Mutations in a helical minibinder against a bacterial WbqC family protein

The binder covers a surface of a bacterial WbqC family protein made of one face of a helix, an exposed strand and several loops. Lysines are scattered across this surface, among a tyrosine, a tryptophan, a proline and several serines. All structures and binding outcomes here are computed, and none comes from a laboratory measurement.

Target sequence: MKQKKIAILQPNYIPWKGVFDLINQVDTFVFYDDVQYTKKDWRSRNKIKSPNGEYWLTVPISTKGKREQLIFEAEIDNTQIWQSKHYKSIWSSYNKAPYFEDYKYIIDEIYINNKWDKLVDLNIFSTKLISEALGIKVEWYKSSDYNFTGDKNGEKVVKLCKELNCNYFINGPASKDFMDHNLFEENNIQLKYMEYNYPEYKQLYPPFDHYVTVLDTLFHCGKNSDNFIFTKDKNER

Starting binder, 80 residues: MRTEEELLEELFDILQIIRLVLFSMDDVVYEMIDYVEEMIEYGYSEENKKEIEELMEEYEENEERLEELIEEFEEVLKQL

The predicted pose of the binder on its target:
Amino acid sequence: MKQKKIAILQPNYIPWKGVFDLINQVDTFVFYDDVQYTKKDWRSRNKIKSPNGEYWLTVPISTKGKREQLIFEAEIDNTQIWQSKHYKSIWSSYNKAPYFEDYKYIIDEIYINNKWDKLVDLNIFSTKLISEALGIKVEWYKSSDYNFTGDKNGEKVVKLCKELNCNYFINGPASKDFMDHNLFEENNIQLKYMEYNYPEYKQLYPPFDHYVTVLDTLFHCGKNSDNFIFTKDKNER
Amino acid sequence: MRTEEELLEELFDILQIIRLVLFSMDDVVYEMIDYVEEMIEYGYSEENKKEIEELMEEYEENEERLEELIEEFEEVLKQL
């Protein structure tokens, strides 16, 4: 059977470059949005780099009385003027980057031209828009569109892989020690784990940090961003 | 020797970063309030206390950055 590659990942806020490397390696990408929302996590926050350090941008999420809410249920607290604040913060950090003007349309679309009531809509829109700017081609799905249950160690992941006819699951390395490899083997699904090893580019403000929003790479590297985001071994695609 | 235009551009740039720091400090307080409200509603949690302590570290880092920026702003302003 021919390999059909899938990644399944919670929708992250303006993610770091490793997320886009993962998306670029697969045929099918599933936003894993029917799992529990966690505060102070990559779903609602990410870092930008400024002249005097790194700063978190955090999307304010309504959580009172919603302790167990799922990611696709999470509502943005628009009593806060977060879209204007994040736009200005990104501008302040990156307006002197060599390719800022070439990619400014991305933050115009995310923060100015759209109003976001749900976290999942923000994260999916921005991930797709940035993927388009990077030339990534993938089939997009959401786990919330499927009524699968099964919460133990990848049961729902296996169901998604089978539904989408994928036999090669690529995952982040953090889950390696907790994944039930027998479950995937029994279902004829090969597991691979990402190895995040990226060259440095000239970031305006030292010291260099890999773990910032991918917008940092786009604004600094422009059309050369793929040399700093994507795994260089293109022979095995 | 810097021109008046160069000094004004530097002052503008410093003020933009000061604003970024103030936005970040506001977000940190918002997040701390959220954790405190959760503990008021559901009771004490050691995990939530640790999250607040980490947010306090972010706040303290921003405080130091703001102090440095204000000193830098004042120094550039004196040259004008």
């Amino acid at each position: 059977m021919k390999q059909k590659k899938i990644a399944i990942l919670q929708p992250n806020y303006i993610p770091w470059k490793g997320v886009f490397d993962l998306i670029n390696q697969v045929d099918t990408f599933v936003f894993y949005d029917d799992v529990q929302y966690t505060k102070k996590d990559w779903r609602s926050r990410n870092k930008i780099k400024s002249p005097n350090g790194e700063y978190w941008l955090t999307v304010p999420i309504s959580t009172k009385g919603k302790r167990e809410q799922l990611i696709f249920e999470a509502e943005i607290d628009n009593t806060q003027i977060w879209q204007s604040k994040h736009y200005k913060s990104i501008w302040s950090s990156y307006n002197k980057a060599p390719y800022f003007e070439d990619y400014k349309y991305i933050i115009d679309e995310i923060y100015i031209n759209n109003k976001w009531d749900k976290l999942v809509d923000l994260n999916i829109f921005s991930t797709k828009l940035i993927s388009e700017a990077l030339g990534i081609k993938v089939e997009w799905y959401k786990s919330s569109d499927y009524n699968f249950t099964g919460d133990k160690n990848g049961e729902k992941v296996v169901k998604l892989c089978k539904e989408l006819n994928c036999n090669y699951f690529i995952n982040g390395p953090a889950s390696k020690d907790f994944m039930d490899h027998n479950l995937f083997e029994e279902n004829n699904i090969q597991l691979k784990y990402m190895e995040y090893n990226y060259p440095e580019y000239k970031q305006l403000y030292p010291p260099f940090d890999h773990y910032v929003t991918v917008l940092d790479t786009l604004f600094h590297c422009g059309k050369n961003s793929d040399n700093f985001i994507f795994t260089k071994d293109k022979n095995e695609r | 020797m810097r021109t008046e235009e160069e000094l004004l551009e530097e002052l503008f740039d410093i003020l933009q970063i000061i604003r970024l720091v103030l936005f970040s400090m506001d977000d940190v307080v918002y997040e701390m309030i959220d954790y405190v409200e959760e503990m008021i509603e559901y009771g004490y949690s050691e995990e939530n206390k640790k999250e607040i302590e980490e947010l306090m570290e972010e706040y303290e880092e921003n405080e130091e950055r703001l102090e440095e920026l204000i000193e830098e702003f004042e120094e550039v302003l004196k040259q004008l």

The binder's first helix lies along the site, with nonpolar residues such as Ile17, Leu20 and Phe23 facing the target and acidic residues meeting its lysines. The second helix adds contacts along one side. Each variant is built on the running best, initially the starting binder, and compared with it. Mutations always refer to the binder.

1. Mutating isoleucine 17 to valine and tyrosine 42 to tryptophan seems to leave predicted affinity intact. The shorter Val17 still touches target Pro51 but no longer reaches Ser92. Trp42 lies against target Arg67 as the tyrosine does, although binder Glu38 loses its salt bridge to that arginine. Neither mutation is kept.

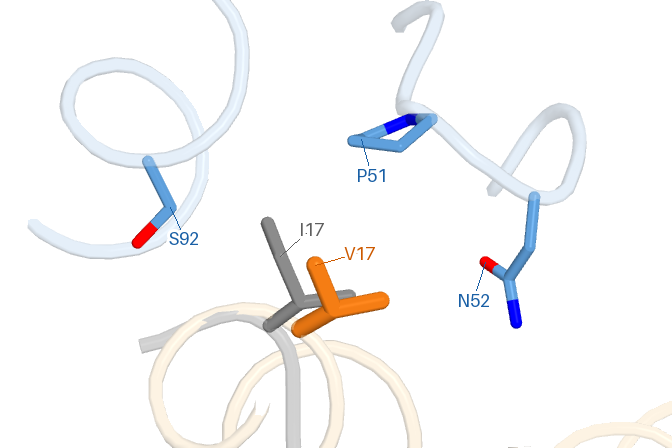
Isoleucine 17 to valine near target Pro51, Asn52 and Ser92, with the old side chain gray, the new one orange and target residues blue. Dashes in these pictures mark polar contacts in a single prediction; the discussion ignores those that don't recur across predictions.

2. With phenylalanine 12 to methionine and phenylalanine 23 to methionine, modelled binding holds steady. Position 12 loses its contact with target Trp91, and position 23 keeps target Lys85 but loses Lys88. Binder Leu20 gains contact with target Pro51 and Ser92, while binder Glu31 loses its salt bridge to target Arg45. Gains and losses may offset each other, and the running best is unchanged.

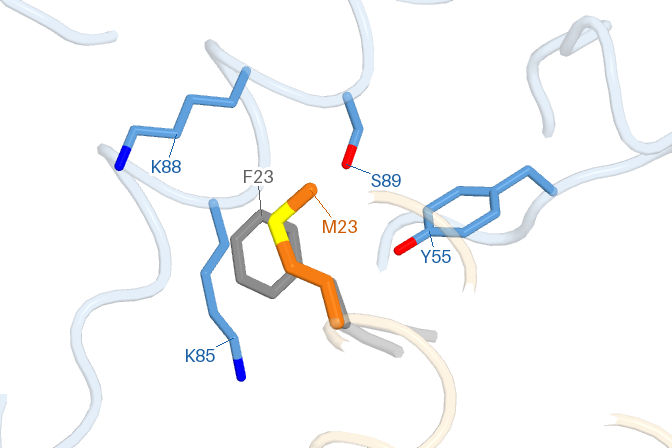
Phenylalanine 23 to methionine, with target Tyr55, Lys85, Lys88 and Ser89.

3. Overall, glutamine 16 to histidine with leucine 20 to threonine moves predicted binding neither way. His16 takes over the contact with target Trp91. Thr20 retains the leucine's contacts with target Tyr55 and Ser89 and adds a hydrogen bond to the serine, which may make up for its smaller nonpolar surface. The pair is not carried forward.

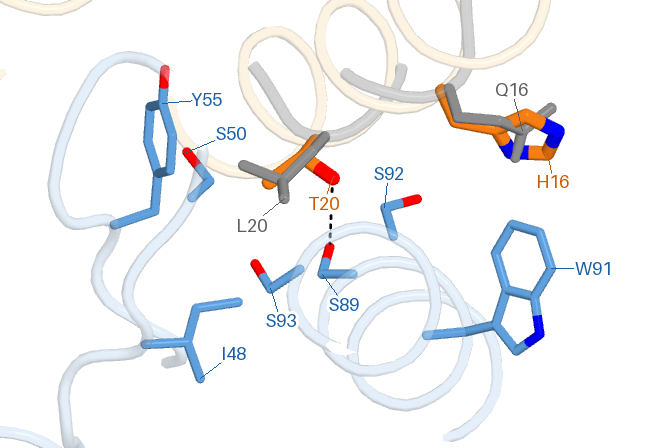
Leucine 20 to threonine and glutamine 16 to histidine, with target Tyr55, Ser89, Trp91 and Ser92.

4. Tyrosine 42 to tryptophan, on its own, appears to preserve computed affinity. Either aromatic ring offers a flat face to target Arg67, and the salt bridge from binder Glu38 to that arginine again disappears. The larger ring brings no net benefit, so Tyr42 stays.

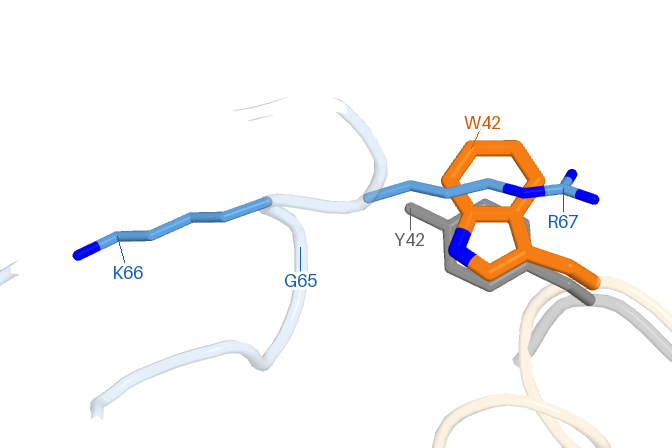
Tyrosine 42 to tryptophan beside target Gly65, Lys66 and Arg67.

5. With asparagine 62 to glutamate and arginine 65 to glutamate, predicted binding stays level. Glu62 touches target Tyr55 as the asparagine does. Arg65 hydrogen bonds to the target backbone at Asn52 and Glu54, whereas Glu65 rests against Asn52 and hydrogen bonds to Tyr55. Binder Asp27 also gains a hydrogen bond to the backbone of target Thr58. One polar network apparently substitutes for another, and neither mutation is retained.

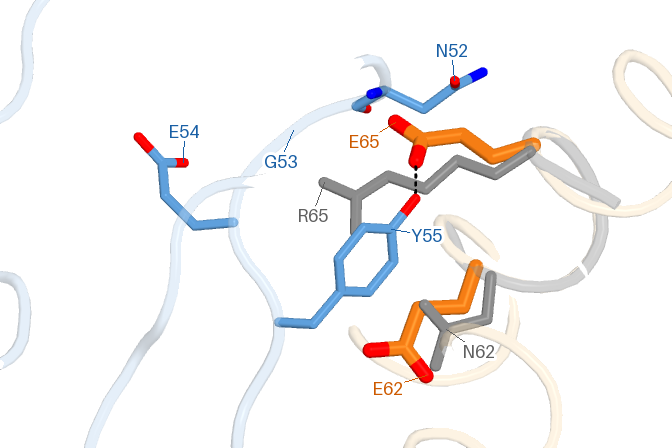
Arginine 65 to glutamate and asparagine 62 to glutamate, with target Asn52, Gly53, Glu54 and Tyr55.

6. Tyrosine 59 to phenylalanine has essentially no effect on modelled binding. The mutation removes a hydroxyl group from a second-helix residue that makes no lasting contact with the target in either form. The running best stands.

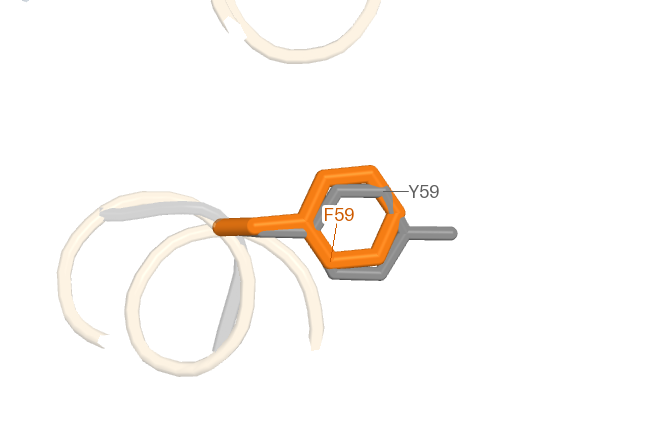
Tyrosine 59 to phenylalanine, with no target residue near enough to be drawn.

7. Mutating arginine 19 to methionine and glutamate 64 to alanine seems to enhance predicted affinity. Arg19 places a positive charge close to target Lys88, whereas neutral Met19 rests against that lysine. Position 64 has no stable target contact before or after. Relief of charge repulsion is the likeliest explanation, although neither mutation is tested alone. The gain comes despite binder Tyr30 losing target Pro60 and Asp77, and binder Glu31 losing its salt bridge to target Arg45. This variant becomes the running best.

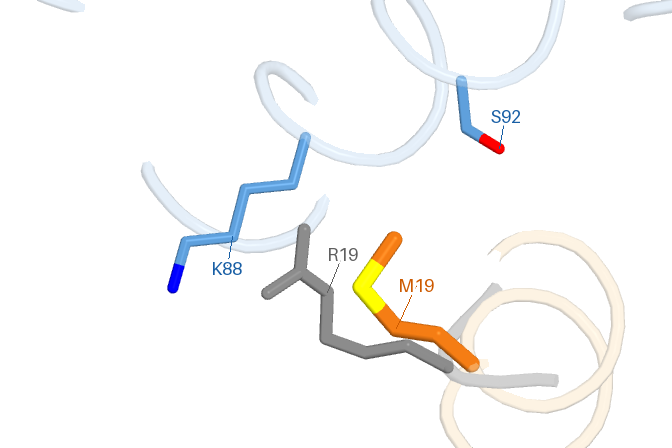
Arginine 19 to methionine near target Lys88 and Ser92.

8. With leucine 20 to tryptophan, predicted binding weakens sharply. Leu20 sits between target Tyr55 and Ser89, and with tryptophan there the binder can no longer be placed reliably on the target. Since the smaller threonine is tolerated in variant 3, the indole ring is probably too bulky for this space. Leu20 stays.

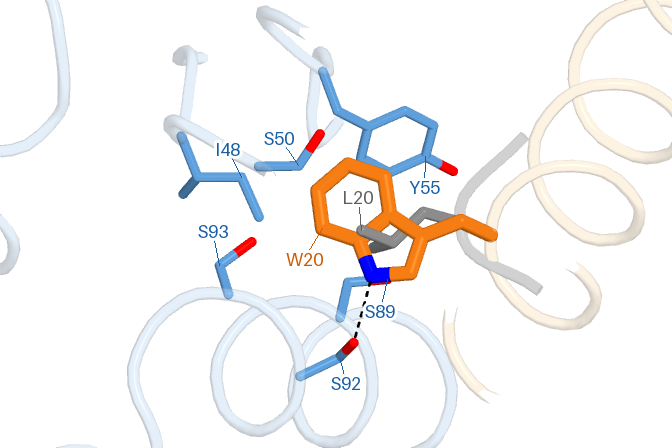
Leucine 20 to tryptophan among target Ile48, Ser50, Tyr55, Ser89, Ser92 and Ser93.

9. On balance, aspartate 27 to valine with leucine 69 to lysine leaves computed binding where it is. Position 27 trades a salt bridge with target Lys85 for contact with Thr58. Lys69 settles against target Asn52, which the leucine only grazes. The salt bridge looks dispensable in this pairing, perhaps because binder Asp26 also serves the same lysine. Neither mutation is adopted.

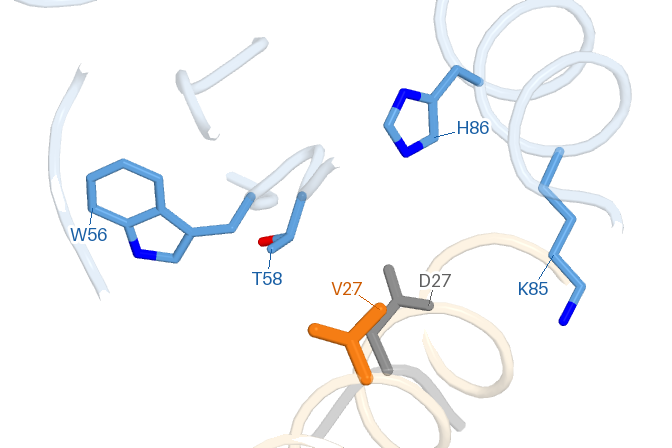
Aspartate 27 to valine, with target Trp56, Thr58, Lys85 and His86.

10. Phenylalanine 23 to tryptophan appears to diminish predicted affinity. In the running best, Phe23 touches target Lys85. Trp23 reaches both Lys85 and Lys88, but binder Met19 loses its own contact with Lys88. The larger ring may crowd out the methionine, and gains elsewhere, including a restored salt bridge from binder Glu31 to target Arg45, do not compensate. Phe23 stays.

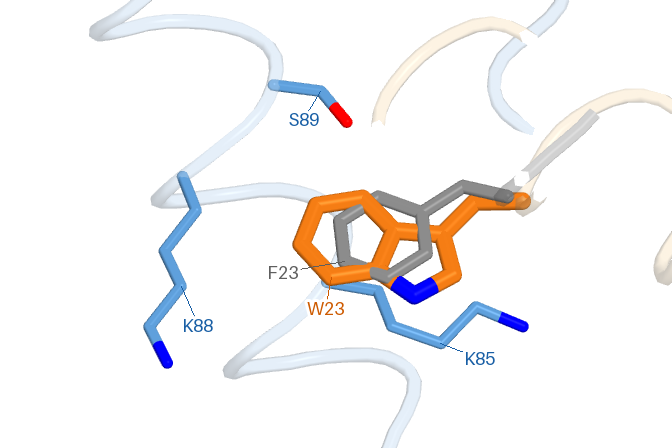
Phenylalanine 23 to tryptophan beside target Lys85, Lys88 and Ser89.

11. With aspartate 26 to glutamate and tyrosine 30 to asparagine, modelled binding is about the same. The longer Glu26 preserves the salt bridge to target Lys85, and Asn30 replaces the ring's contact with target Gln80 by a hydrogen bond. Each new side chain keeps its predecessor's partner, and the running best is unchanged.

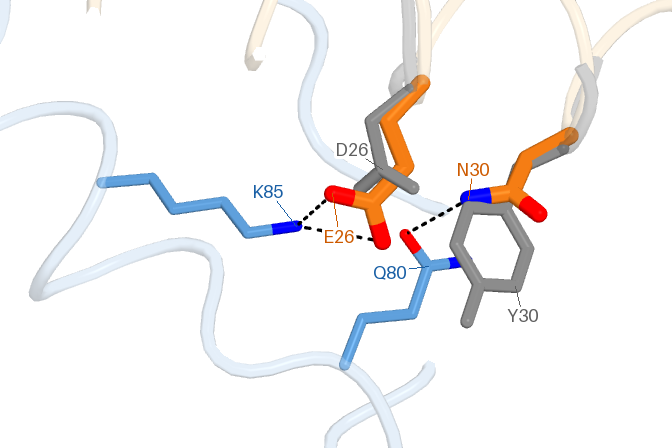
Aspartate 26 to glutamate and tyrosine 30 to asparagine, with target Gln80 and Lys85.

12. Taken together, tyrosine 42 to tryptophan and isoleucine 52 to valine make little difference to predicted binding. Trp42 again lies against target Arg67 at the expense of the salt bridge from binder Glu38. Binder position 52 has no sustained target contact with either side chain, while binder Ser24 moves into contact with target Tyr55. The pair is set aside.

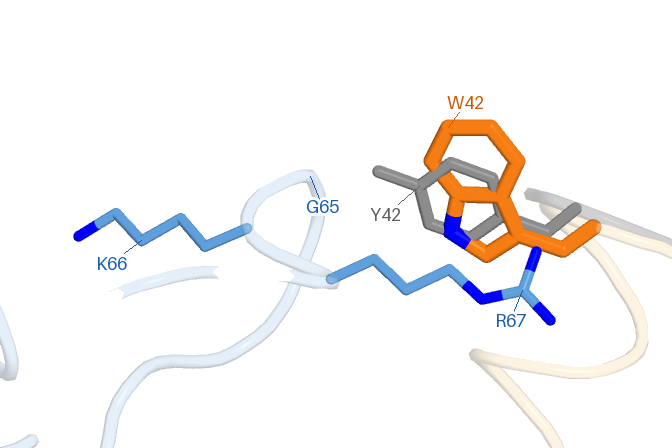
Tyrosine 42 to tryptophan, with target Gly65, Lys66 and Arg67.

13. Tyrosine 30 to histidine seems to maintain computed affinity. The smaller ring touches target Gln80 just as the tyrosine does. Together with the asparagine in variant 11, this suggests that the position accepts a range of polar side chains. Tyr30 is retained.

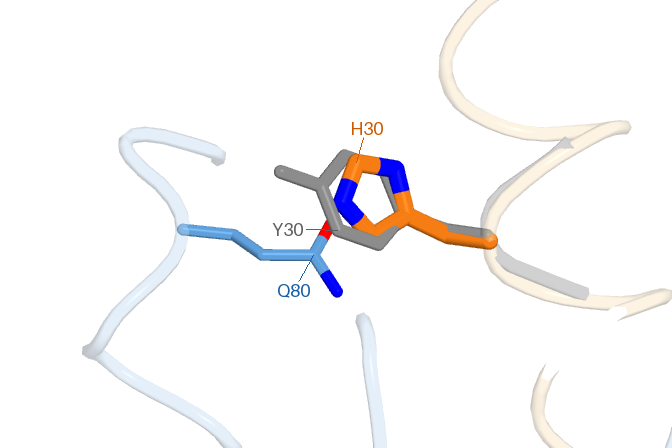
Tyrosine 30 to histidine next to target Gln80.

14. With serine 24 to arginine, predicted binding improves greatly. Ser24 only brushes target Tyr55, whereas the long arginine lies against it. Arginine suits an aromatic neighbor because both its carbon chain and its flat, charged end can rest on a ring. Binder Leu20 gains contact with target Pro51 and a backbone hydrogen bond to Tyr55, and binder Arg65 now hydrogen bonds to target Asn52. Binder Val21, Tyr35 and Glu54 lose contacts with target Tyr55, Lys39 and Lys40, respectively. A closer fit around Tyr55 plausibly outweighs these losses, and the variant becomes the running best.

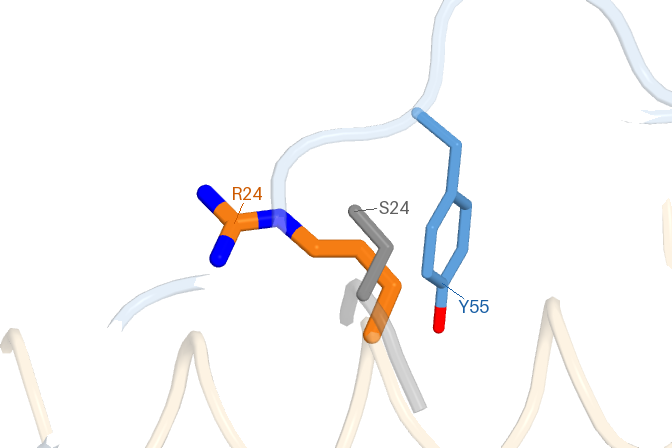
Serine 24 to arginine beside target Tyr55.

15. In effect, methionine 1 to glycine with isoleucine 17 to valine leaves modelled binding unmoved. The binder's first residue has no persistent target contact in either form. Val17 reaches target Pro51 and Asn52, as Ile17 does in the running best, so the isoleucine's extra carbon seems to add little. Neither mutation is kept.

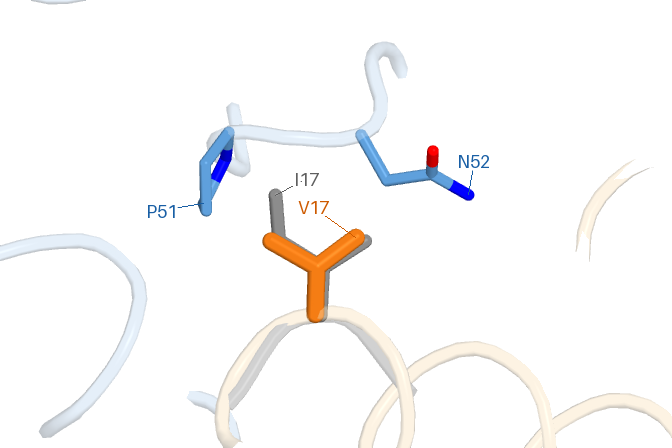
Isoleucine 17 to valine beside target Pro51 and Asn52.

16. Isoleucine 52 to valine, alone, appears to leave predicted affinity as it is. Neither side chain engages the target steadily, in line with variant 12. The running best stands.

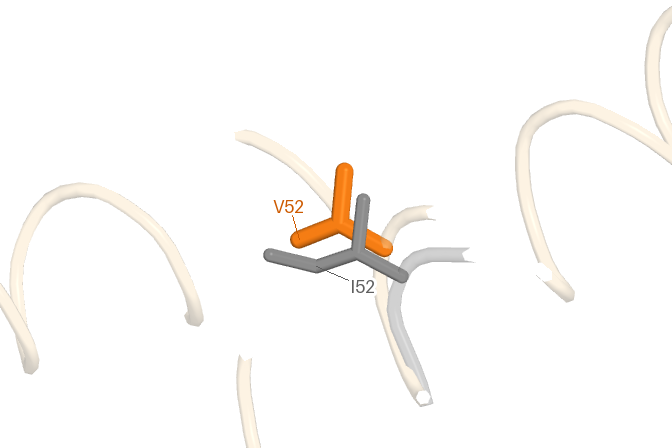
Isoleucine 52 to valine, with no target residue close enough to be shown.

17. With isoleucine 17 to valine and aspartate 34 to serine, computed binding holds steady. Val17 again keeps target Pro51 and Asn52. Asp34, which forms a salt bridge with target Lys39 in the starting binder, only grazes it in the running best, and Ser34 makes similarly faint contact with target Lys39 and Thr63. There is probably little left for the charge to contribute. The pair is not carried forward.

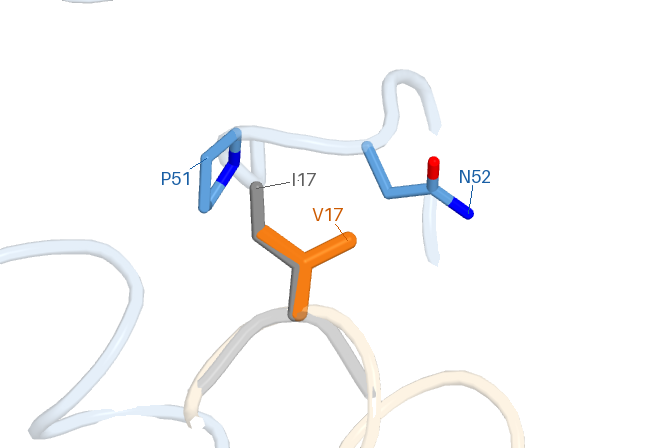
Isoleucine 17 to valine, with target Pro51 and Asn52.

18. Aspartate 27 to proline drives predicted binding far downward. The salt bridge to target Lys85 disappears, and Pro27 makes no stable target contact. Valine gives up the same bridge without a net penalty in variant 9, so lost charge alone is an unlikely explanation. Proline lacks the backbone amide hydrogen that a helix needs, and it probably distorts the binder's main contact helix. Asp27 stays.

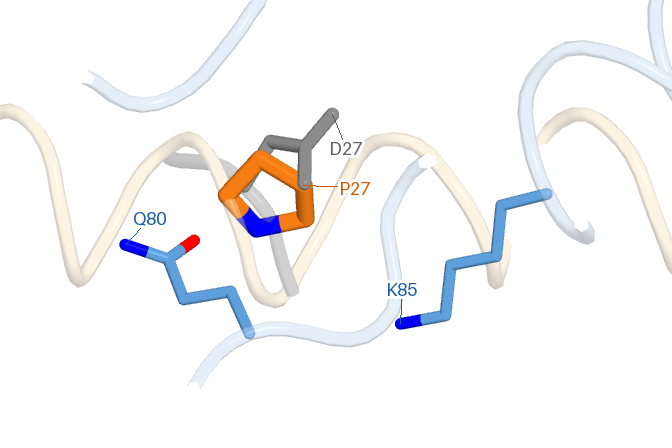
Aspartate 27 to proline near target Gln80 and Lys85.

The best design overall is variant 14, which carries arginine 19 to methionine, serine 24 to arginine and glutamate 64 to alanine. It is predicted to bind far better than the starting binder, and its interface is modelled with confidence.

Final binder: MRTEEELLEELFDILQIIMLVLFRMDDVVYEMIDYVEEMIEYGYSEENKKEIEELMEEYEENEARLEELIEEFEEVLKQL

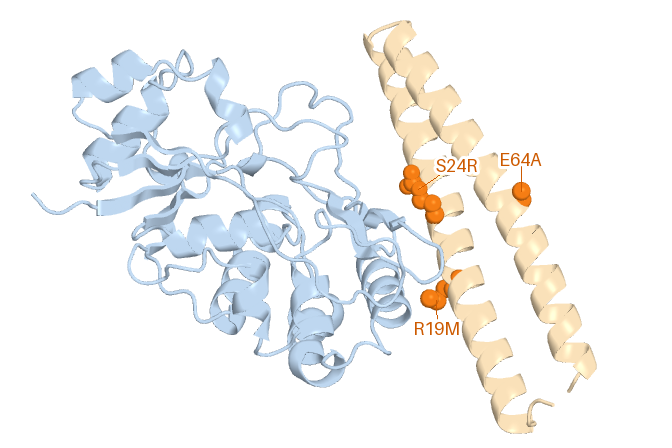
The final complex, with the target pale blue, the binder pale orange and the side chains that differ from the start as orange spheres.

The predictions favor an unbroken first helix that fits closely between target Tyr55 and the target helix bearing Lys85, Lys88 and Ser92. Binder positions 19, 20, 23 and 24 appear to carry the center of this interface. They favor arginine at 24 against Tyr55, a side chain of modest size such as leucine at 20, and phenylalanine at 23, where methionine is also tolerated. At 19, neutral methionine beside Lys88 is probably preferable to a positive charge.

Around this center, the best design places binder Asp13 against target Lys96, Asp26 and Asp27 against Lys85, Glu38 against Lys39 and Arg67, and Glu51 against Lys40. These acids complement a basic surface, although not every salt bridge appears necessary. The predictions allow latitude elsewhere in the binder: isoleucine or valine at 17, tyrosine, histidine or asparagine at 30, and either tyrosine or tryptophan at 42. They argue against tryptophan at 20 or 23 and proline at 27, and they show no gain from conservative mutations at binder positions 52 and 59, which do not engage the target.